# An antibody Fv against the N-terminal domain of Rho

The starting design was an antibody Fv that sat over the C-terminal end of its target, the N-terminal domain of Rho termination factor from Pseudonocardiaceae. All structures and binding effects described here were computed, and none was measured in a laboratory.

Target: MTKRRFDPTAVAAQLRATPTETEGAAHLRALNLDHDDLLALATALGLSRLGRASKKELERRVLRQAIGARRKYEGLRAW

Starting design: VH: EVQLQQSGPELVKPGASVKVSCKASGYLSDNDNMYWVKQNHGESLEWIAYIDLKYDEAFYNQKFQGKATVTLDKSSSTAFMHLNSLTSEDSAVYYCARVRGGSQFWGQGTLVTVSA VL: QAVVTQESALTTSPGETVTLTCRSSTGAVADVDTINWVQEKPDHLFSGLIGVTNKRNPGVPARFSGSLTGDKAVLTITGAQTEDEAIYFCALPTPDGLVFGGGTKLTVL

Predicted structure:
Amino acid sequence: MTKRRFDPTAVAAQLRATPTETEGAAHLRALNLDHDDLLALATALGLSRLGRASKKELERRVLRQAIGARRKYEGLRAW
Amino acid sequence: EVQLQQSGPELVKPGASVKVSCKASGYLSDNDNMYWVKQNHGESLEWIAYIDLKYDEAFYNQKFQGKATVTLDKSSSTAFMHLNSLTSEDSAVYYCARVRGGSQFWGQGTLVTVSA
Amino acid sequence: QAVVTQESALTTSPGETVTLTCRSSTGAVADVDTINWVQEKPDHLFSGLIGVTNKRNPGVPARFSGSLTGDKAVLTITGAQTEDEAIYFCALPTPDGLVFGGGTKLTVL
Repeated sequence: MTKRRFDPTAVAAQLRATPTETEGAAHLRALNLDHDDLLALATALGLSRLGRASKKELERRVLRQAIGARRKYEGLRAW
Repeated sequence: EVQLQQSGPELVKPGASVKVSCKASGYLSDNDNMYWVKQNHGESLEWIAYIDLKYDEAFYNQKFQGKATVTLDKSSSTAFMHLNSLTSEDSAVYYCARVRGGSQFWGQGTLVTVSA
Repeated sequence: QAVVTQESALTTSPGETVTLTCRSSTGAVADVDTINWVQEKPDHLFSGLIGVTNKRNPGVPARFSGSLTGDKAVLTITGAQTEDEAIYFCALPTPDGLVFGGGTKLTVL
């Protein structure tokens, strides 16, 4: 039976290439990650001080870090 | 040539809300961004937010998070900014600006006066 | 948060070359930052002048040019005209937002 493999680095790269947070959220939902998987993903994205963050909060921070911050700055530089 | 026409001046009481419109007279492209800027007492400028037309996605200055909400109606080529819970500190001239190809086109400004 | 600093006021005469400067408190203007210049004329008339550091907006006269020098952005008006009397703002994109300078009031006598 083929095991489902979660590679945080590969998923982080996929998210960094995703154009919107809405599309990234759909991608994360499809992966059905648990709390530990999300912690690994957040760490791969360079986030720290994750403390007792809930699963929902980890998802929000991951999407902001991988996609939202990039998108925001791209538009500001286009000014 | 694209021109931006903003809605007229607003005189409102503290605690009220206002909605400023910004209508583009010309073609709006997916490659455009619409920005909102506050001018305090005719001096300093503060960036409020912008909306990415390609993805219909808004980004905010943290200072204005919860204060301002920006939206776009593509069918009428009109952007909107909603300001809630107004105080005297919100009295200012508000501008929309469109950026296309690195060039900026500004609206004429909308004066918002919050007075008891 | 970055603070963007400009001269508060400058005076020049028609035909003279004048330079306006723009620098960031974080010091990172020269390499990766894109500085934009905006003109405010009387009656709150804003016009973009220079985008992406040195690209003039359509219709902006050739006497306006932008450049980066060391740790600052520079707007140069070569052969100033009386109609150039205005307030000039620079803007610096940062990850947290777009930061405007305080504006330089240029008087042309």

Numbering runs sequentially along each chain, and binder residues are marked VH or VL. The target's last residue, Trp79, lay between the two antibody chains, among side chains including VH Tyr35, VH Gln104, VL Leu98 and VL Phe100. Along the preceding helix, VH Tyr50 hydrogen-bonded to the target backbone, while VH Asp52 formed a salt bridge with target Arg71. Each mutant was compared with its parent, the best design up to that point.

## 1. VH 55 and 59, VL 96 and 98

The first mutant carried arginine in place of VH Tyr55, tryptophan in place of VH Phe59, arginine in place of VL Asp96 and glycine in place of VL Leu98. It was predicted to destabilize the complex greatly. In the parent, both aromatic rings rested against target Arg71, the aspartate's backbone hydrogen-bonded to Lys72, and the leucine met Trp79. The mutant could not be placed reliably, so its contacts remained unknown.

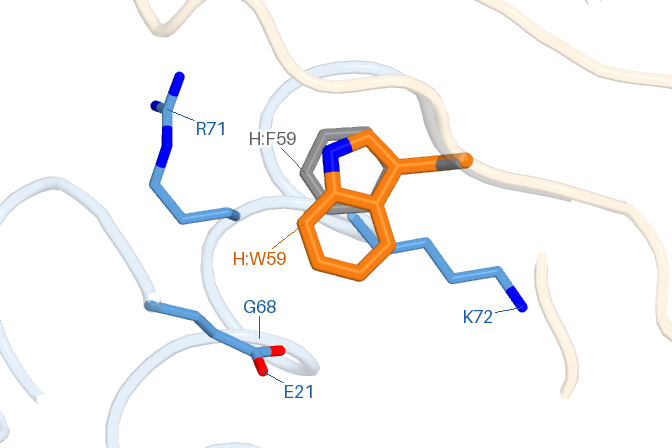
Tryptophan in place of VH Phe59 is overlaid on the parent's pose near target Arg71 and Lys72, with the old side chain gray, the new one orange and target residues blue. The close-ups each come from a single predicted structure, whose polar contacts are dashed; the text follows the consensus of the predictions, so the two can differ.

## 2. VL 95

Glutamate in place of VL Pro95 was predicted to destabilize the complex. The proline had lain against target Tyr73, whereas glutamate only grazed Tyr73 and Lys72. A compact, nonpolar ring probably suited that aromatic surface better than a flexible, charged chain.

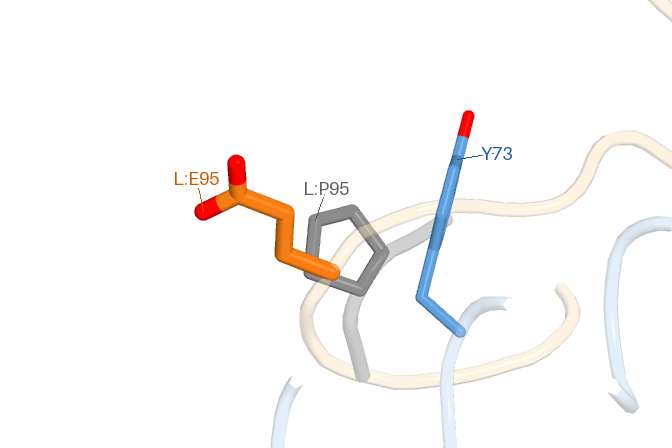
Glutamate in place of VL Pro95, beside target Tyr73.

## 3. VH 33 and 102, VL 32 and 93

Next came tyrosine in place of both VH Asn33 and VL Val32, serine in place of VH Gly102 and alanine in place of VL Pro93. Predicted stability stayed about level, and the parent was kept. VH Tyr33 settled against target Gly75 and Ala78, VL Tyr32 brushed Tyr73, and VL Ala93 preserved the packing with Leu76 and Arg77. VH Ser102 made no lasting contact. The added packing brought no net gain.

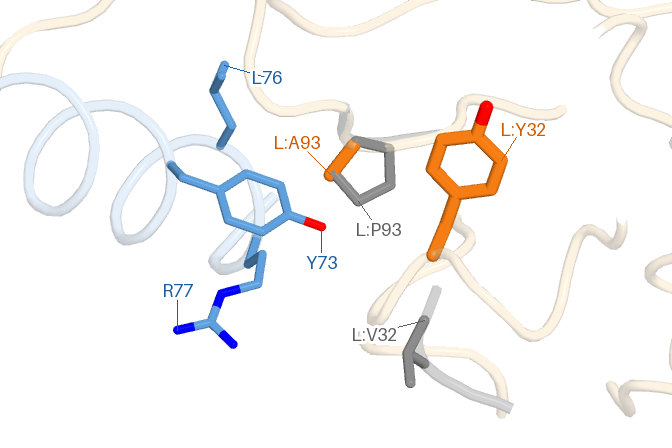
Alanine in place of VL Pro93 and tyrosine in place of VL Val32, near target Tyr73, Leu76 and Arg77.

## 4. VH 35 and 50, VL 33 and 36

Phenylalanine in place of VH Tyr35, arginine in place of both VH Tyr50 and VL Asn36, and tyrosine in place of VL Asp33 were together predicted to destabilize the complex. Lacking a hydroxyl, VH Phe35 lost the hydrogen bond to target Gly75. VH Arg50 still bonded to the target backbone at Arg71, but no longer at Lys72 or Gly75. These losses may have outweighed a new bond from VL Arg36 to the backbone of target Arg77.

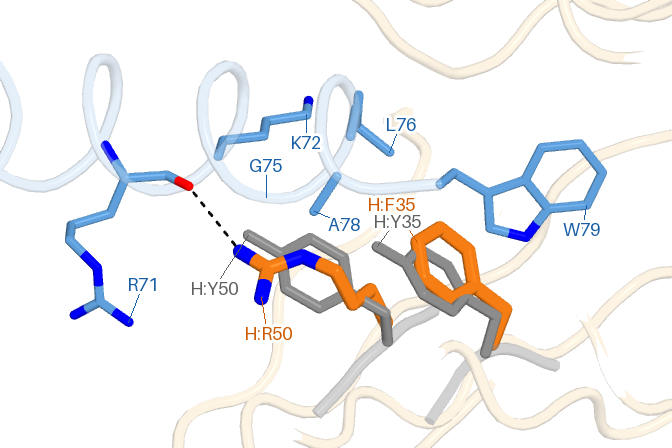
Arginine in place of VH Tyr50 and phenylalanine in place of VH Tyr35, with target Arg71, Lys72, Gly75 and Trp79.

## 5. VH 59 and VL 98

With tryptophan in place of VH Phe59 and methionine in place of VL Leu98, the prediction was a destabilized complex. The phenylalanine had leaned on target Arg71 and Lys72, and the leucine on Trp79. Although both mutations were chemically conservative, no trustworthy arrangement emerged, and neither could be blamed alone.

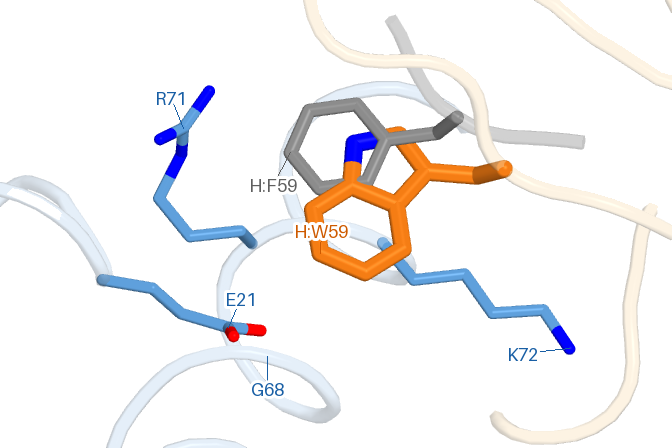
Tryptophan in place of VH Phe59, near target Gly68, Arg71 and Lys72.

## 6. VH 104

Phenylalanine in place of VH Gln104 was expected to destabilize the complex. Glutamine had fitted against target Trp79, but the new ring hardly reached it, and VH Ala97 lost its own packing there. This pocket apparently depended on shape more than on added hydrophobicity.

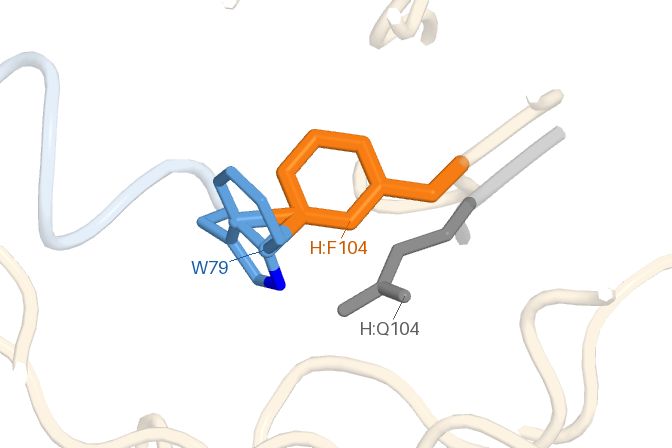
Phenylalanine in place of VH Gln104, beside target Trp79.

## 7. VL 97

Threonine in place of VL Gly97 was predicted to stabilize the complex, and this mutant became the parent. Both residues merely skimmed target Leu76, so the contacts at this position did not explain the gain. Replacing a flexible glycine may have steadied CDR-L3.

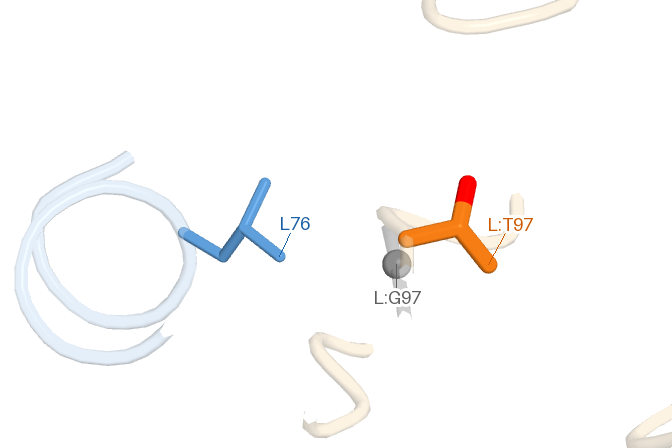
Threonine in place of VL Gly97, near target Leu76.

## 8. VL 97

Leucine in place of VL Thr97 left predicted stability essentially unchanged, so threonine stayed. The larger side chain still only grazed target Leu76, and VL Thr34 lost its packing against target Arg77. Extra nonpolar bulk seemed to offer little here.

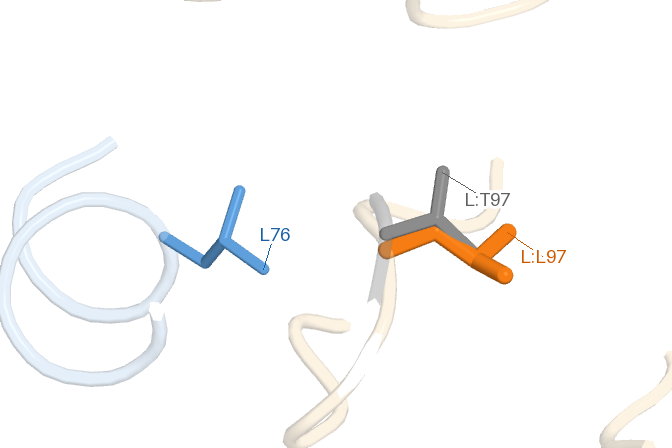
Leucine in place of VL Thr97, near target Leu76.

## 9. VH 52 and 57

Asparagine in place of VH Asp52, paired with aspartate in place of VH Glu57, was predicted to stabilize the complex, and both were carried forward. In the parent, each acid had formed a salt bridge with target Arg71; afterwards only VH Asp57 did. Removing one charge and shortening the other side chain may have eased repulsion from nearby target Glu21, though the mutations were not tested separately.

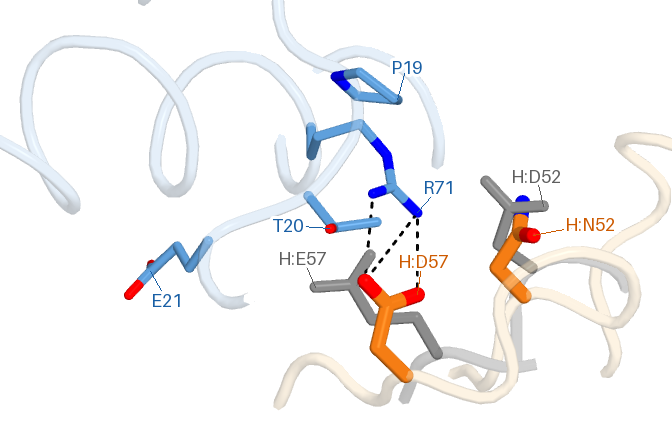
Aspartate in place of VH Glu57 and asparagine in place of VH Asp52, near target Glu21 and Arg71.

## 10. VH 33 and 57

Glutamine in place of VH Asn33 and threonine in place of VH Asp57 brought a large predicted destabilization. Glutamine brushed target Gly75 and Ala78 much as asparagine had. Threonine, however, gave up the salt bridge to target Arg71, the likelier cause, although VH Tyr35 also lost its packing with target Gly75.

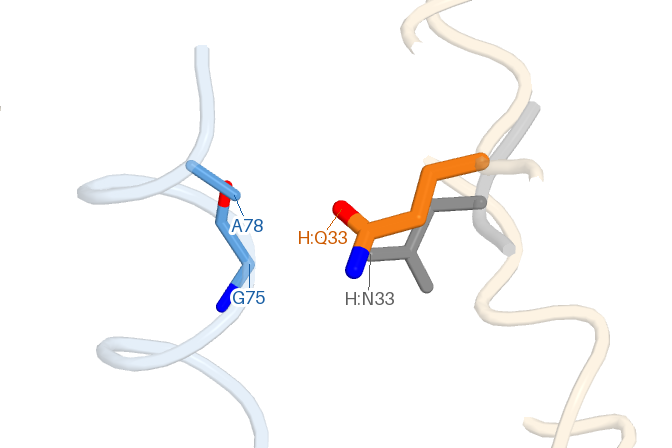
Glutamine in place of VH Asn33, beside target Gly75 and Ala78.

## 11. VH 55

Histidine in place of VH Tyr55 made little difference to predicted stability and was not kept. The smaller ring lost target Pro19 but still lay against Thr20 and Arg71, suggesting that the proline contact was dispensable.

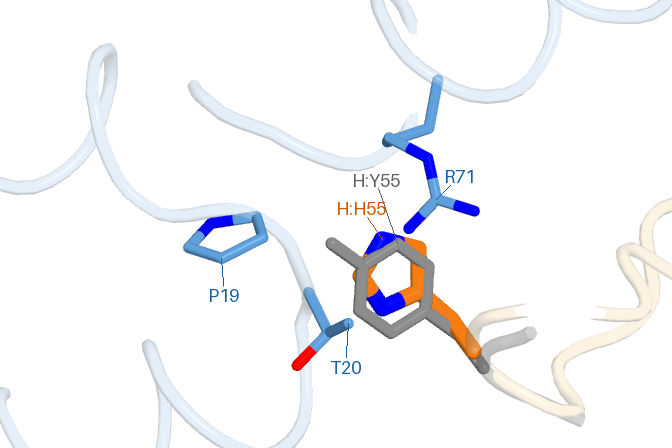
Histidine in place of VH Tyr55, with target Pro19, Thr20 and Arg71.

## 12. VH 57 and 104, VL 95 and 97

This mutant combined glutamate in place of both VH Asp57 and VL Pro95, arginine in place of VH Gln104 and asparagine in place of VL Thr97. It was predicted to destabilize the complex severely. The salt bridge to target Arg71 and the packing with Tyr73 survived, but VH Arg104 traded packing against target Trp79 for a bond to its backbone. That trade may have contributed, as may VL Glu95, which had already been unfavorable alone.

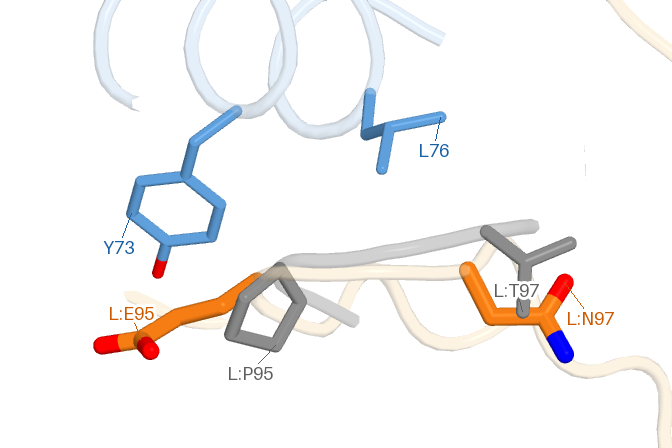
Glutamate in place of VL Pro95 and asparagine in place of VL Thr97, near target Tyr73 and Leu76.

## 13. VH 57 and VL 33

Glutamine in place of VH Asp57, with proline in place of VL Asp33, was predicted to destabilize the complex. VL position 33 had no stable target contact before or after. The neutral glutamine lost the salt bridge to target Arg71 and only skimmed Glu21, again suggesting that the charge mattered.

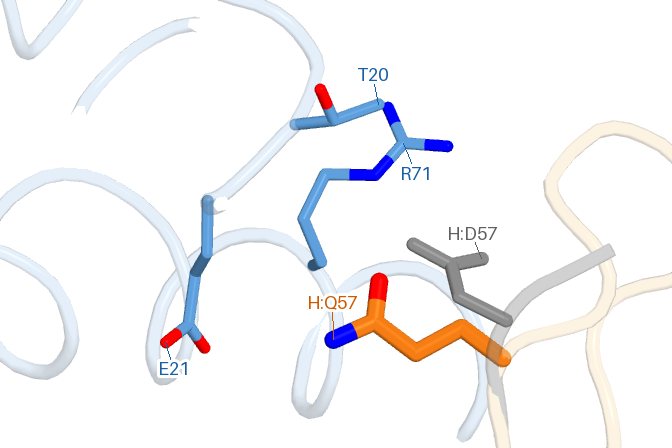
Glutamine in place of VH Asp57, near target Thr20, Glu21 and Arg71.

## 14. VH 31, 53 and 100, VL 97

Here aspartate stood in place of both VH Asn31 and VL Thr97, valine in place of VH Leu53 and tyrosine in place of VH Arg100. The combination was predicted to stabilize the complex and became the parent. None of these VH positions steadily touched the target, and VL Asp97 remained at the edge of target Leu76. Elsewhere, VL Val52 gained packing with target Ala78 while VL Thr34 lost it with Arg77. The contacts offered no clear explanation.

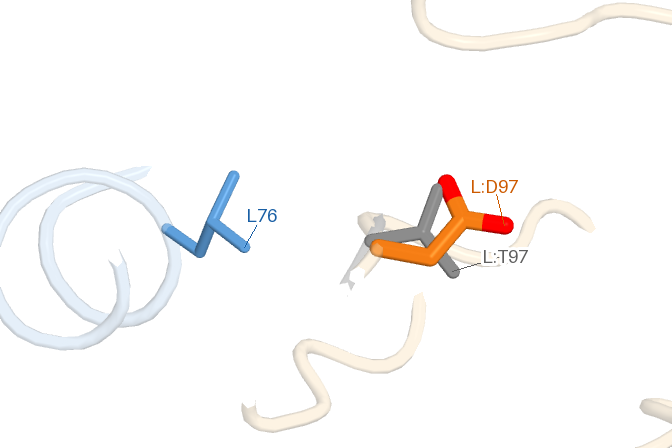
Aspartate in place of VL Thr97, near target Leu76.

## 15. VH 33 and VL 31

Tyrosine in place of VH Asn33 and asparagine in place of VL Asp31 were computed to destabilize the complex. The tyrosine again covered target Gly75 and Ala78, but VH Tyr35 and VL Val52 lost their packing with those residues, so it may simply have displaced existing contacts. The VL mutation also removed an acid that had lightly touched target Arg77.

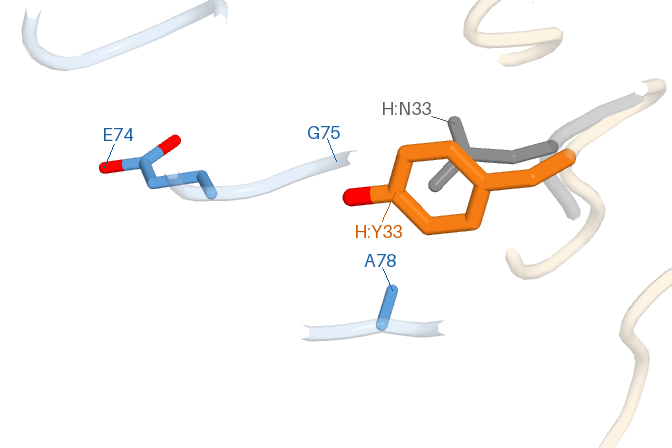
Tyrosine in place of VH Asn33, beside target Glu74, Gly75 and Ala78.

## 16. VH 57, VL 93, 94 and 95

Glutamate in place of VH Asp57 was joined by alanine in place of VL Pro93, serine in place of VL Thr94 and arginine in place of VL Pro95. Strong destabilization was predicted. The mutated positions kept their contacts and new ones appeared, although VL Asn36 lost its bond to the backbone of target Trp79. The contacts explained little of so large a drop; removing both prolines perhaps loosened CDR-L3.

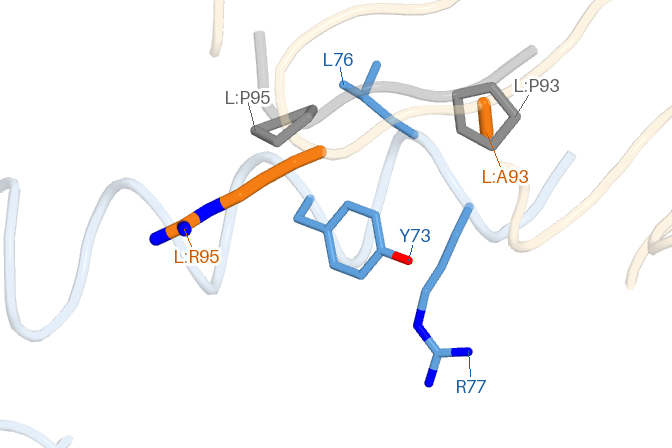
Alanine in place of VL Pro93 and arginine in place of VL Pro95, with target Tyr73, Leu76 and Arg77.

## 17. VH 52, 55 and 59, VL 91

Tyrosine in place of VH Asn52, leucine in place of VH Tyr55, tryptophan in place of VH Phe59 and methionine in place of VL Ala91 were predicted to destabilize the complex sharply. VH Trp59 added contact with target Gly68, but VH Leu55 scarcely reached Thr20 and Arg71. VL Met91 pressed against target Trp79 while VL Phe100 lost that contact, possibly through crowding.

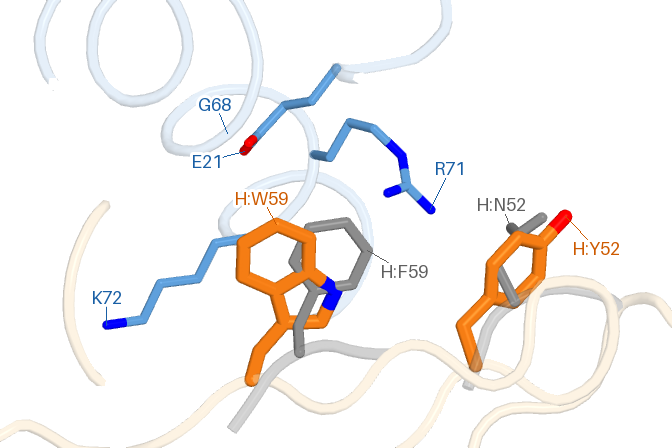
Tryptophan in place of VH Phe59 and tyrosine in place of VH Asn52, near target Gly68, Arg71 and Lys72.

## What the predictions favored

The best design was mutant 14: VH: EVQLQQSGPELVKPGASVKVSCKASGYLSDDDNMYWVKQNHGESLEWIAYINVKYDDAFYNQKFQGKATVTLDKSSSTAFMHLNSLTSEDSAVYYCARVYGGSQFWGQGTLVTVSA VL: QAVVTQESALTTSPGETVTLTCRSSTGAVADVDTINWVQEKPDHLFSGLIGVTNKRNPGVPARFSGSLTGDKAVLTITGAQTEDEAIYFCALPTPDDLVFGGGTKLTVL

It differed from the start by VH Asp31, Asn52, Val53, Asp57 and Tyr100, and by VL Asp97. Its complex was predicted to be far more stable than the starting one, with moderate confidence in the modelled interface.

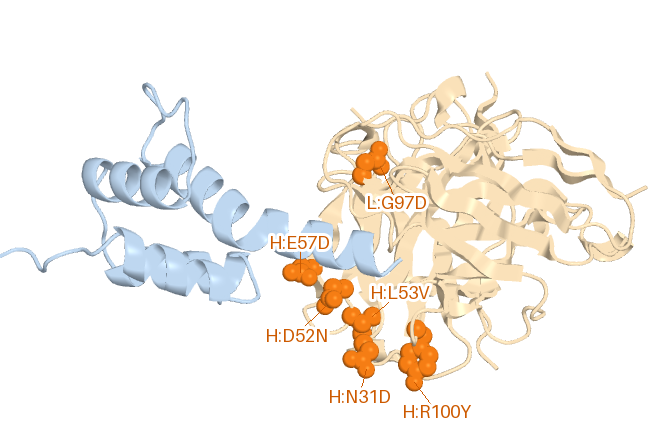
The whole final complex, with the target pale blue, the binder pale orange and side chains that differ from the start as orange spheres.

The predictions favored keeping the pocket around target Trp79, including VH Gln104, VL Leu98 and VL Phe100, and keeping tyrosines at VH 35 and 50 to bond with the helix backbone. Target Arg71 was best served by a short acid at VH 57, an aromatic ring at VH 55 and phenylalanine at VH 59. Proline at VL 95 suited target Tyr73, while VL 97 did better with threonine than glycine and also accommodated leucine or aspartate.

They argued against extra bulk in the Trp79 pocket, a neutral residue at VH 57, a charged one at VL 95 and tryptophan at VH 59, though much of that evidence came from combined mutations. Additional contacts were not enough, by themselves, to improve predicted stability.